Side-chain replacements in a minibinder against a WXG100 family protein

The binder covers a long, largely hydrophobic surface formed by two helices of the target, a WXG100 family type VII secretion protein from Sanguibacter. Charged residues line its edges, and an aromatic patch lies near the connecting loop. The structures and binding effects described here are inferred by computation, and none has been observed experimentally.

Target sequence: MTIPLDVATLRARLSLIDTDLADADAALASASTADWVSTSADLFRGELSESQRCITTIGVSVDSVRSALDRVV

Starting binder, of 94 residues: DRELIQELKDILVSVDINHKRIDTSSGRAIDIPDSELENNPELSEDQIRLLHQLKALVRASLGFVDRAVADLVNITNILIGVLDAIVAIEDANN

Predicted structure:
Amino acid sequence: MTIPLDVATLRARLSLIDTDLADADAALASASTADWVSTSADLFRGELSESQRCITTIGVSVDSVRSALDRVV
Amino acid sequence: DRELIQELKDILVSVDINHKRIDTSSGRAIDIPDSELENNPELSEDQIRLLHQLKALVRASLGFVDRAVADLVNITNILIGVLDAIVAIEDANN
């Protein structure tokens, strides 16, 4: 008996994750370009930068999982 | 064969650990209640409108990130299970 693995479906799900990350990154990029000067704006931009770094980390992990999926088949 | 499977499993386990421990919902400055924005005497009406737009964009991005992380972890665990099953089948055939 072989183990069923729906590679096409998993690849599509990984691509959907890439799309969600791109949408999140675009929303954060839009928010970070706001012409707003205050102490609160500086704190807000700090939190945006942390979120953008988190998105990058997730993206690297998606690439690693995609590579693993390609190597298992 | 077995060495490749272990290498791939190590990668996937690392992904699982990293994303189960990462707190992707950071809402301190971003999760300001609407009433605090509208009642702040230092903010103009145009600034309040901008902040509502920014807050909505951040909230949308958090939604995308939460879904992405949940799906990534799920896919990662599916692949780990497949690798474990391949090893079990190979062991049974020896």

Each mutant is compared with the parent sequence, meaning the best design up to that point. Replacements are always in the binder.

Leu54Phe with Arg67Pro is expected to reduce affinity greatly. In the parent, both sit in the second helix, where Leu54 nestles among target Ala31, Ala34, Trp36 and Phe44, and Arg67 forms a salt bridge with target Asp20. The mutant yields no reliable model of the complex. Phenylalanine may crowd the site, while proline removes the charge and tends to break helices, so either could be responsible.

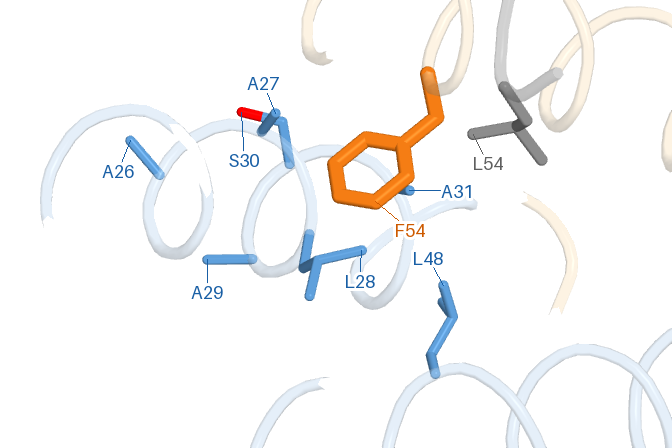
Leu54Phe overlaid on the parent pose near target Ala27, Leu28, Ala31 and Leu48, with the old side chain gray, the new one orange and target residues blue. The close-ups each come from a single predicted structure, whose polar contacts are dashed; some don't hold up in repeat predictions, and the text doesn't count them.

Asp1Asn with Asn74Ser is expected to enhance affinity. Position 1, at the binder's terminus, makes no lasting contact in either form. In the second helix, Ser74 keeps the hydrogen bond that asparagine makes to target Arg13. A small hydroxyl group evidently serves here, but the contacts do not explain the gain. Both replacements enter the parent sequence.

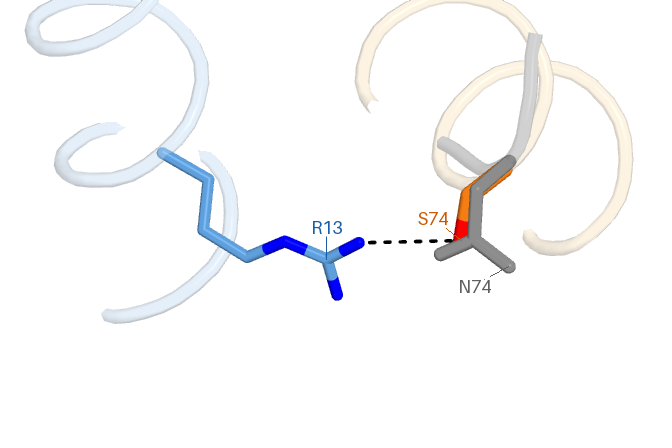
Asn74Ser beside target Arg13.

For Leu51Tyr with Ala68Val, the expectation is reduced affinity. Tyr51 adds target Phe44 to leucine's contact with Trp36, and Val68 reaches target Ile17 and Asp20 as well as Leu21. Other contacts form near the aromatic patch, but binder Leu57 loses target Ser30, and binder Phe64 loses target Asp23 and Ala24. The added bulk may unseat the middle of the second helix. The pair is not kept.

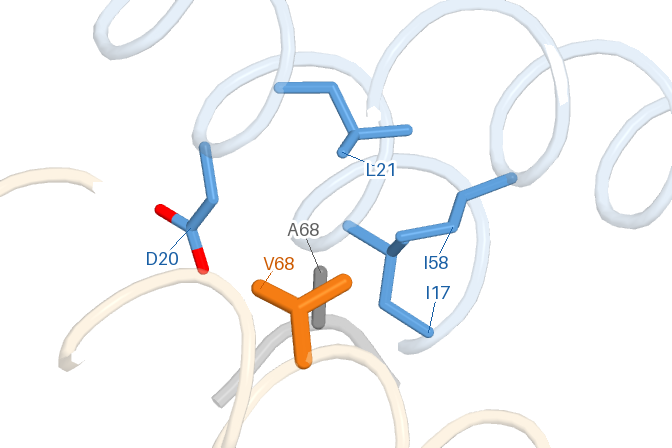
Ala68Val among target Ile17, Asp20, Leu21 and Ile58.

Leu72Ile alone is expected to reduce affinity. Isoleucine retains this second-helix position's contacts with target Val62 and Val65 and adds Ile17. However, binder Ala68 parts from target Leu21, binder His19 parts from target Ser61, and binder Asp71 approaches the like charge of target Asp20. Branching close to the backbone may disturb the fit of the helices, and leucine stays.

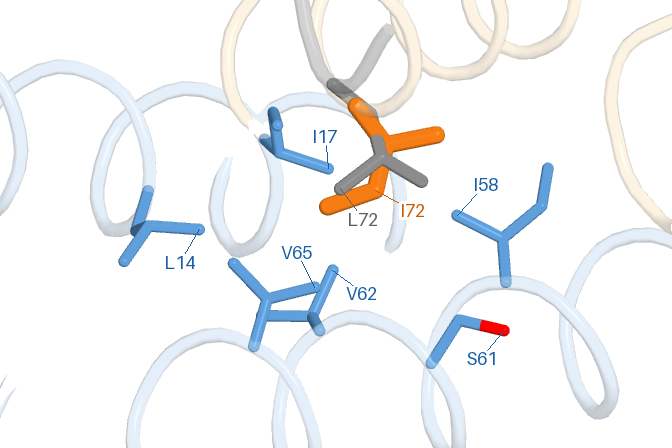
Leu72Ile with target Ile17, Val62 and Val65.

Combining Leu51Phe with Leu72Ile is also expected to reduce affinity. Phe51 touches target Trp36 and Phe44, whereas leucine touches only Trp36. Ile72 again gains target Ile17, and the same contacts of binder His19 and Ala68 disappear. The isoleucine could account for the loss by itself, and the aromatic ring does not rescue it. Neither is retained.

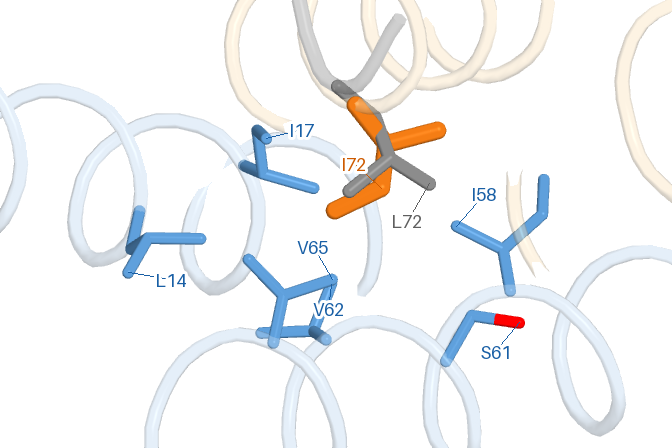
Leu72Ile in the double mutant, near target Ile17, Val62 and Val65.

Gln47Met with Ala85Val is expected to enhance affinity. They lie toward opposite ends of the second helix. Gln47 has no persistent partner, while Met47 rests against target Trp36, and Val85 keeps alanine's contact with target Ile3. Flexible, nonpolar methionine suits a tryptophan ring, and valine offers more hydrophobic surface than alanine, but their contributions cannot be separated. Both are carried forward.

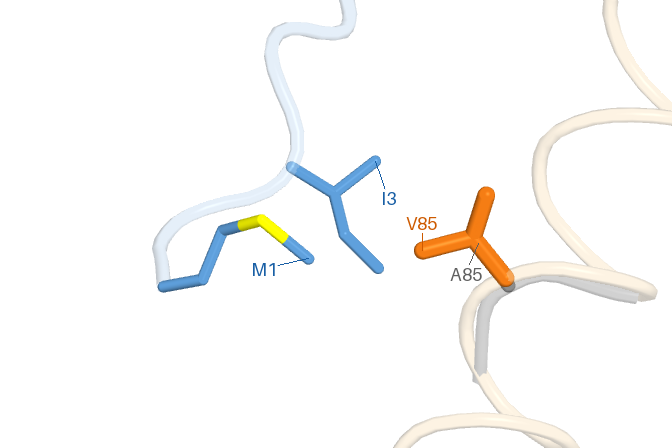
Ala85Val next to target Met1 and Ile3.

Ile75Val is expected to leave affinity essentially unchanged. Valine meets the same target residues, Leu10, Arg13 and Leu14, and binder Leu79, a helical turn away, gains a contact with target Leu10. The extra methyl group of isoleucine appears dispensable, but the parent keeps Ile75.

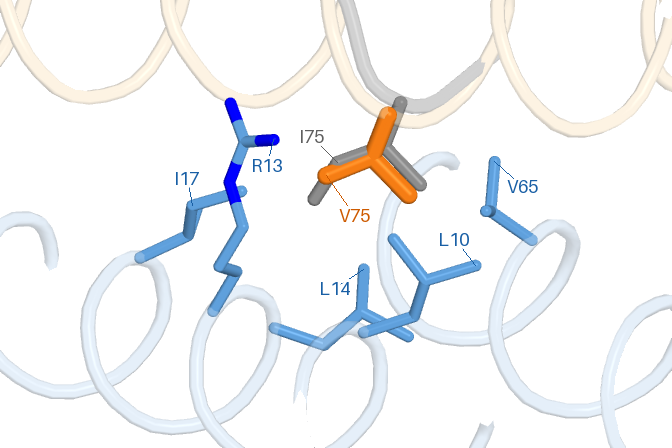
Ile75Val with target Leu10, Arg13 and Leu14.

Leu57Phe together with Ile78Met is expected to reduce affinity. Leu57 lies across target Ala27, Ser30 and Ala31, whereas phenylalanine misses Ala27. Binder Ser61 also loses its hydrogen bond to the backbone of target Ala24. Met78 touches target Leu10 just as isoleucine does. The ring may sit poorly on this surface of small side chains, although methionine could share the blame. Both are dropped.

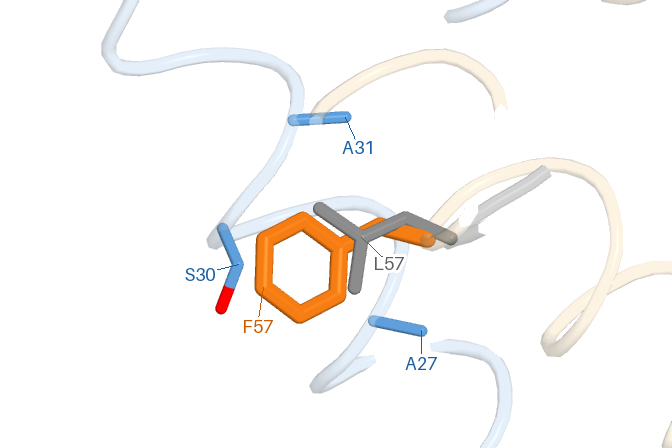
Leu57Phe against target Ala27, Ser30 and Ala31.

With Leu8Phe and Asp71Trp, a large reduction in affinity is expected. In the parent, Leu8 of the first helix contacts target Ala68 and Arg71, while binder Asp71 pairs with target Arg13 and touches Ile17. The mutant cannot be placed on the target with confidence and is set aside. Tryptophan cannot form the salt bridge, and either ring may be too bulky.

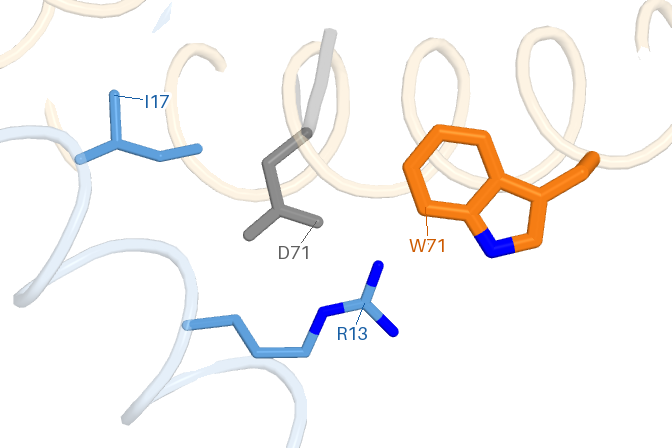
Asp71Trp overlaid on the parent pose beside target Arg13 and Ile17.

Ile11Arg with Leu79Lys is expected to reduce affinity sharply. In the parent, Ile11 of the first helix only grazes target Ser64, while Leu79 lies against target Leu5 and Leu69. No dependable binding arrangement emerges, and the pair is discarded. Burying lysine among leucines would be costly, although the arginine may also interfere.

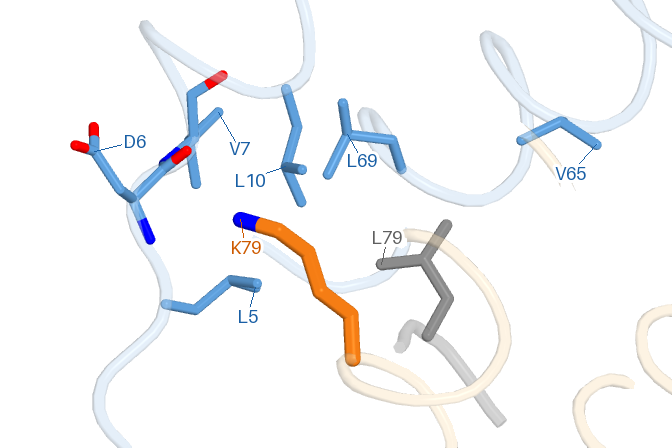
Leu79Lys overlaid on the parent pose near target Leu5, Leu10, Val65 and Leu69.

Ile78Glu is expected to enhance affinity greatly. The position trades a hydrophobic contact with target Leu10 for a salt bridge with target Arg13, which binder Asp71 and Ser74 already engage. The first helix also adjusts. Its Leu4 gains target Ala68 and Arg71 and its Ile11 settles against target Ser64, while its Leu8 loses target Arg71 and its Leu12 loses target Val65 and Ala68. The new charge pair is the likeliest source of the gain, and Glu78 joins the parent sequence.

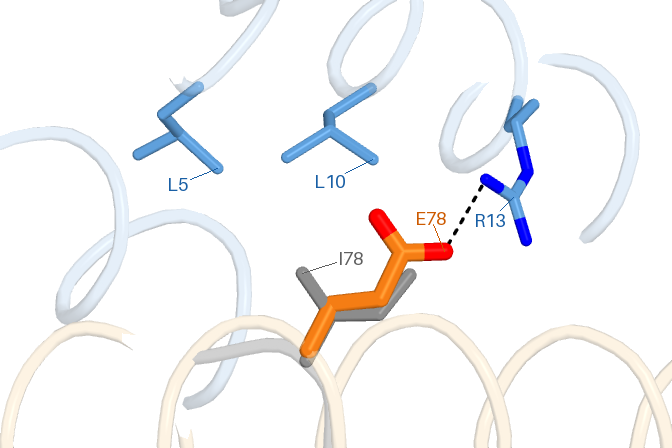
Ile78Glu with target Leu5, Leu10 and Arg13.

Little change in affinity is expected from Ile75Val with Leu79Ile. Val75 again preserves isoleucine's contacts, while Ile79 keeps target Leu69 but loses Leu5. Binder Ile89 gains target Ile3, and binder Asp71 gives up its salt bridge with target Arg13 and nears Asp20. These shifts may offset one another, and the parent stands.

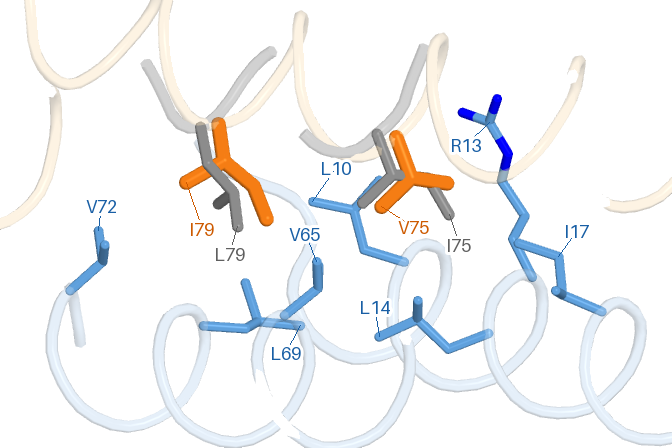
Ile75Val and Leu79Ile near target Leu10, Arg13, Leu14 and Leu69.

Glu7Thr with Ser14Gln is expected to have no appreciable effect on affinity. In the first helix, Glu7 forms a salt bridge with target Arg71, and Ser14 brushes target Thr57 and Ser61. Neither new residue holds a contact, which suggests that these interactions contribute little. The pair is not adopted.

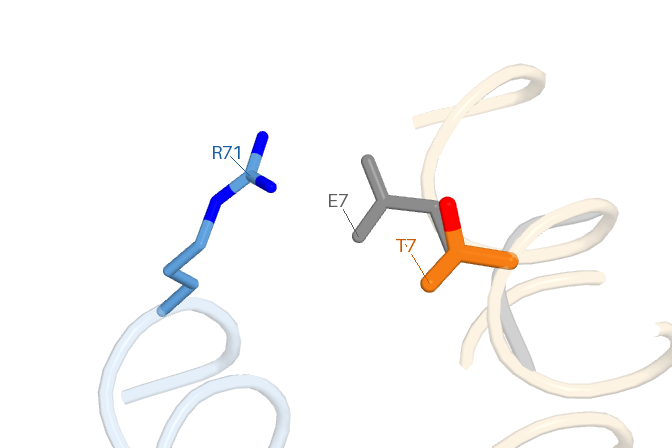
Glu7Thr beside target Arg71.

Under Arg21Lys, predicted affinity stays about the same. Both side chains reach from the first helix to target Cys54, but lysine avoids arginine's close approach to the like charge of target Arg53. That repulsion may be mild, and Arg21 remains.

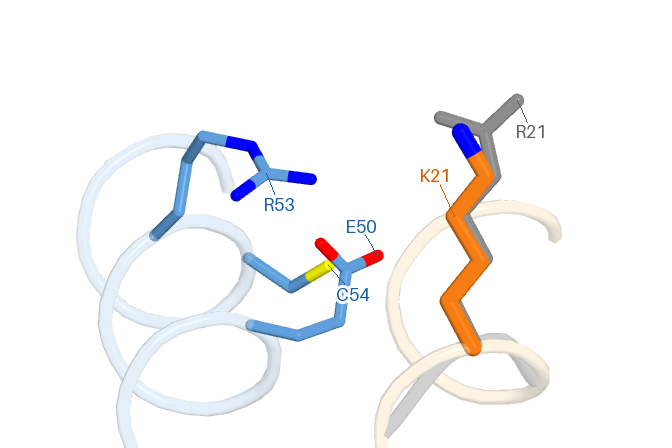
Arg21Lys near target Glu50, Arg53 and Cys54.

Ser14Arg with Ile22Phe is expected to leave affinity much as it is. Arg14 loses serine's light contacts. Phe22 retains target Cys54 and Ile55 and adds Ser51, to which binder Ser25 and Ser26 now form hydrogen bonds. Meanwhile, binder Asn18 and Arg21 lose target Cys54, and the salt bridge from binder Asp71 to target Arg13 disappears. Gains and losses seem to balance, and neither replacement is kept.

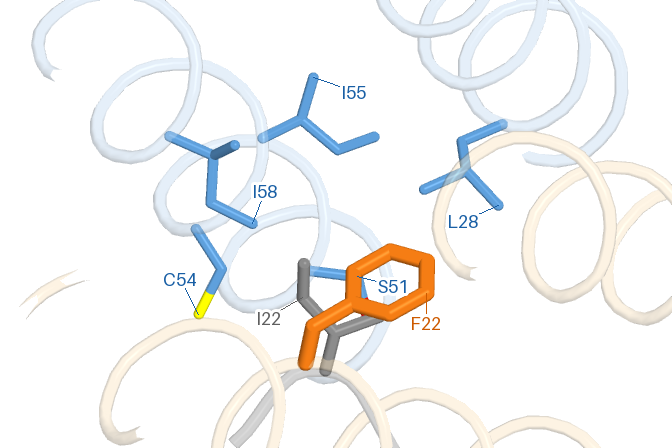
Ile22Phe among target Ser51, Cys54 and Ile55.

Asp71Glu is expected to be neutral for affinity. The longer acid preserves both the salt bridge with target Arg13 and the contact with target Ile17, so either length appears to fit. Aspartate is retained.

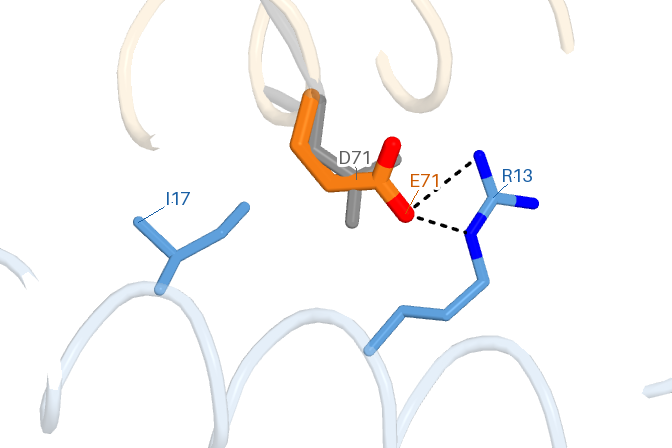
Asp71Glu with target Arg13 and Ile17.

The best design overall carries Asp1Asn, Gln47Met, Asn74Ser, Ile78Glu and Ala85Val. Its interface is modelled with confidence, and its predicted affinity is far higher than that of the starting binder.

Final sequence: NRELIQELKDILVSVDINHKRIDTSSGRAIDIPDSELENNPELSEDMIRLLHQLKALVRASLGFVDRAVADLVSITNELIGVLDVIVAIEDANN

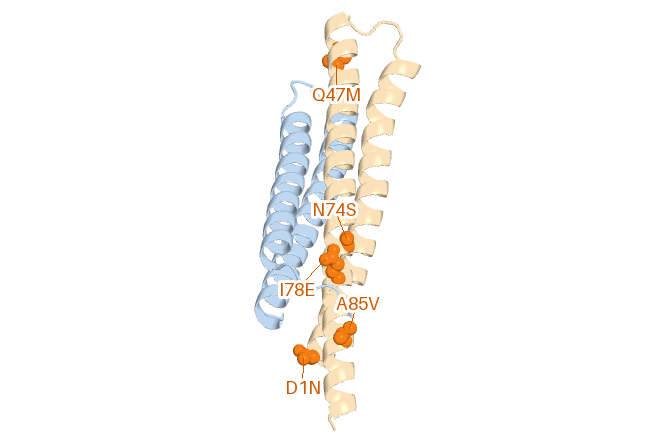
The final complex, with the target pale blue, the binder pale orange and side chains that differ from the start as orange spheres.

The predictions favor a binder whose second helix lays moderately sized nonpolar side chains along the target. Met47, Leu51 and Leu54 cover target Trp36, Leu57 and Phe64 cover its alanine-rich stretch, and Ala68, Leu72, Ile75 and Leu79 meet its aliphatic residues. The clearest preference is for an acid at binder position 78 facing target Arg13, accompanied by Ser74 and either acid at position 71. Binder Arg67 complements target Asp20. Valine is tolerated at position 75, and the tested replacements at first-helix positions 7, 14, 21 and 22 make little difference.

The predictions disfavor isoleucine at binder position 72, even though it touches more of the target. On evidence from paired replacements only, they also argue against proline at 67, positive charges at 11 and 79, valine at 68, and aromatic rings at 8, 54, 57 and 71. Rings at 51 bring no evident benefit.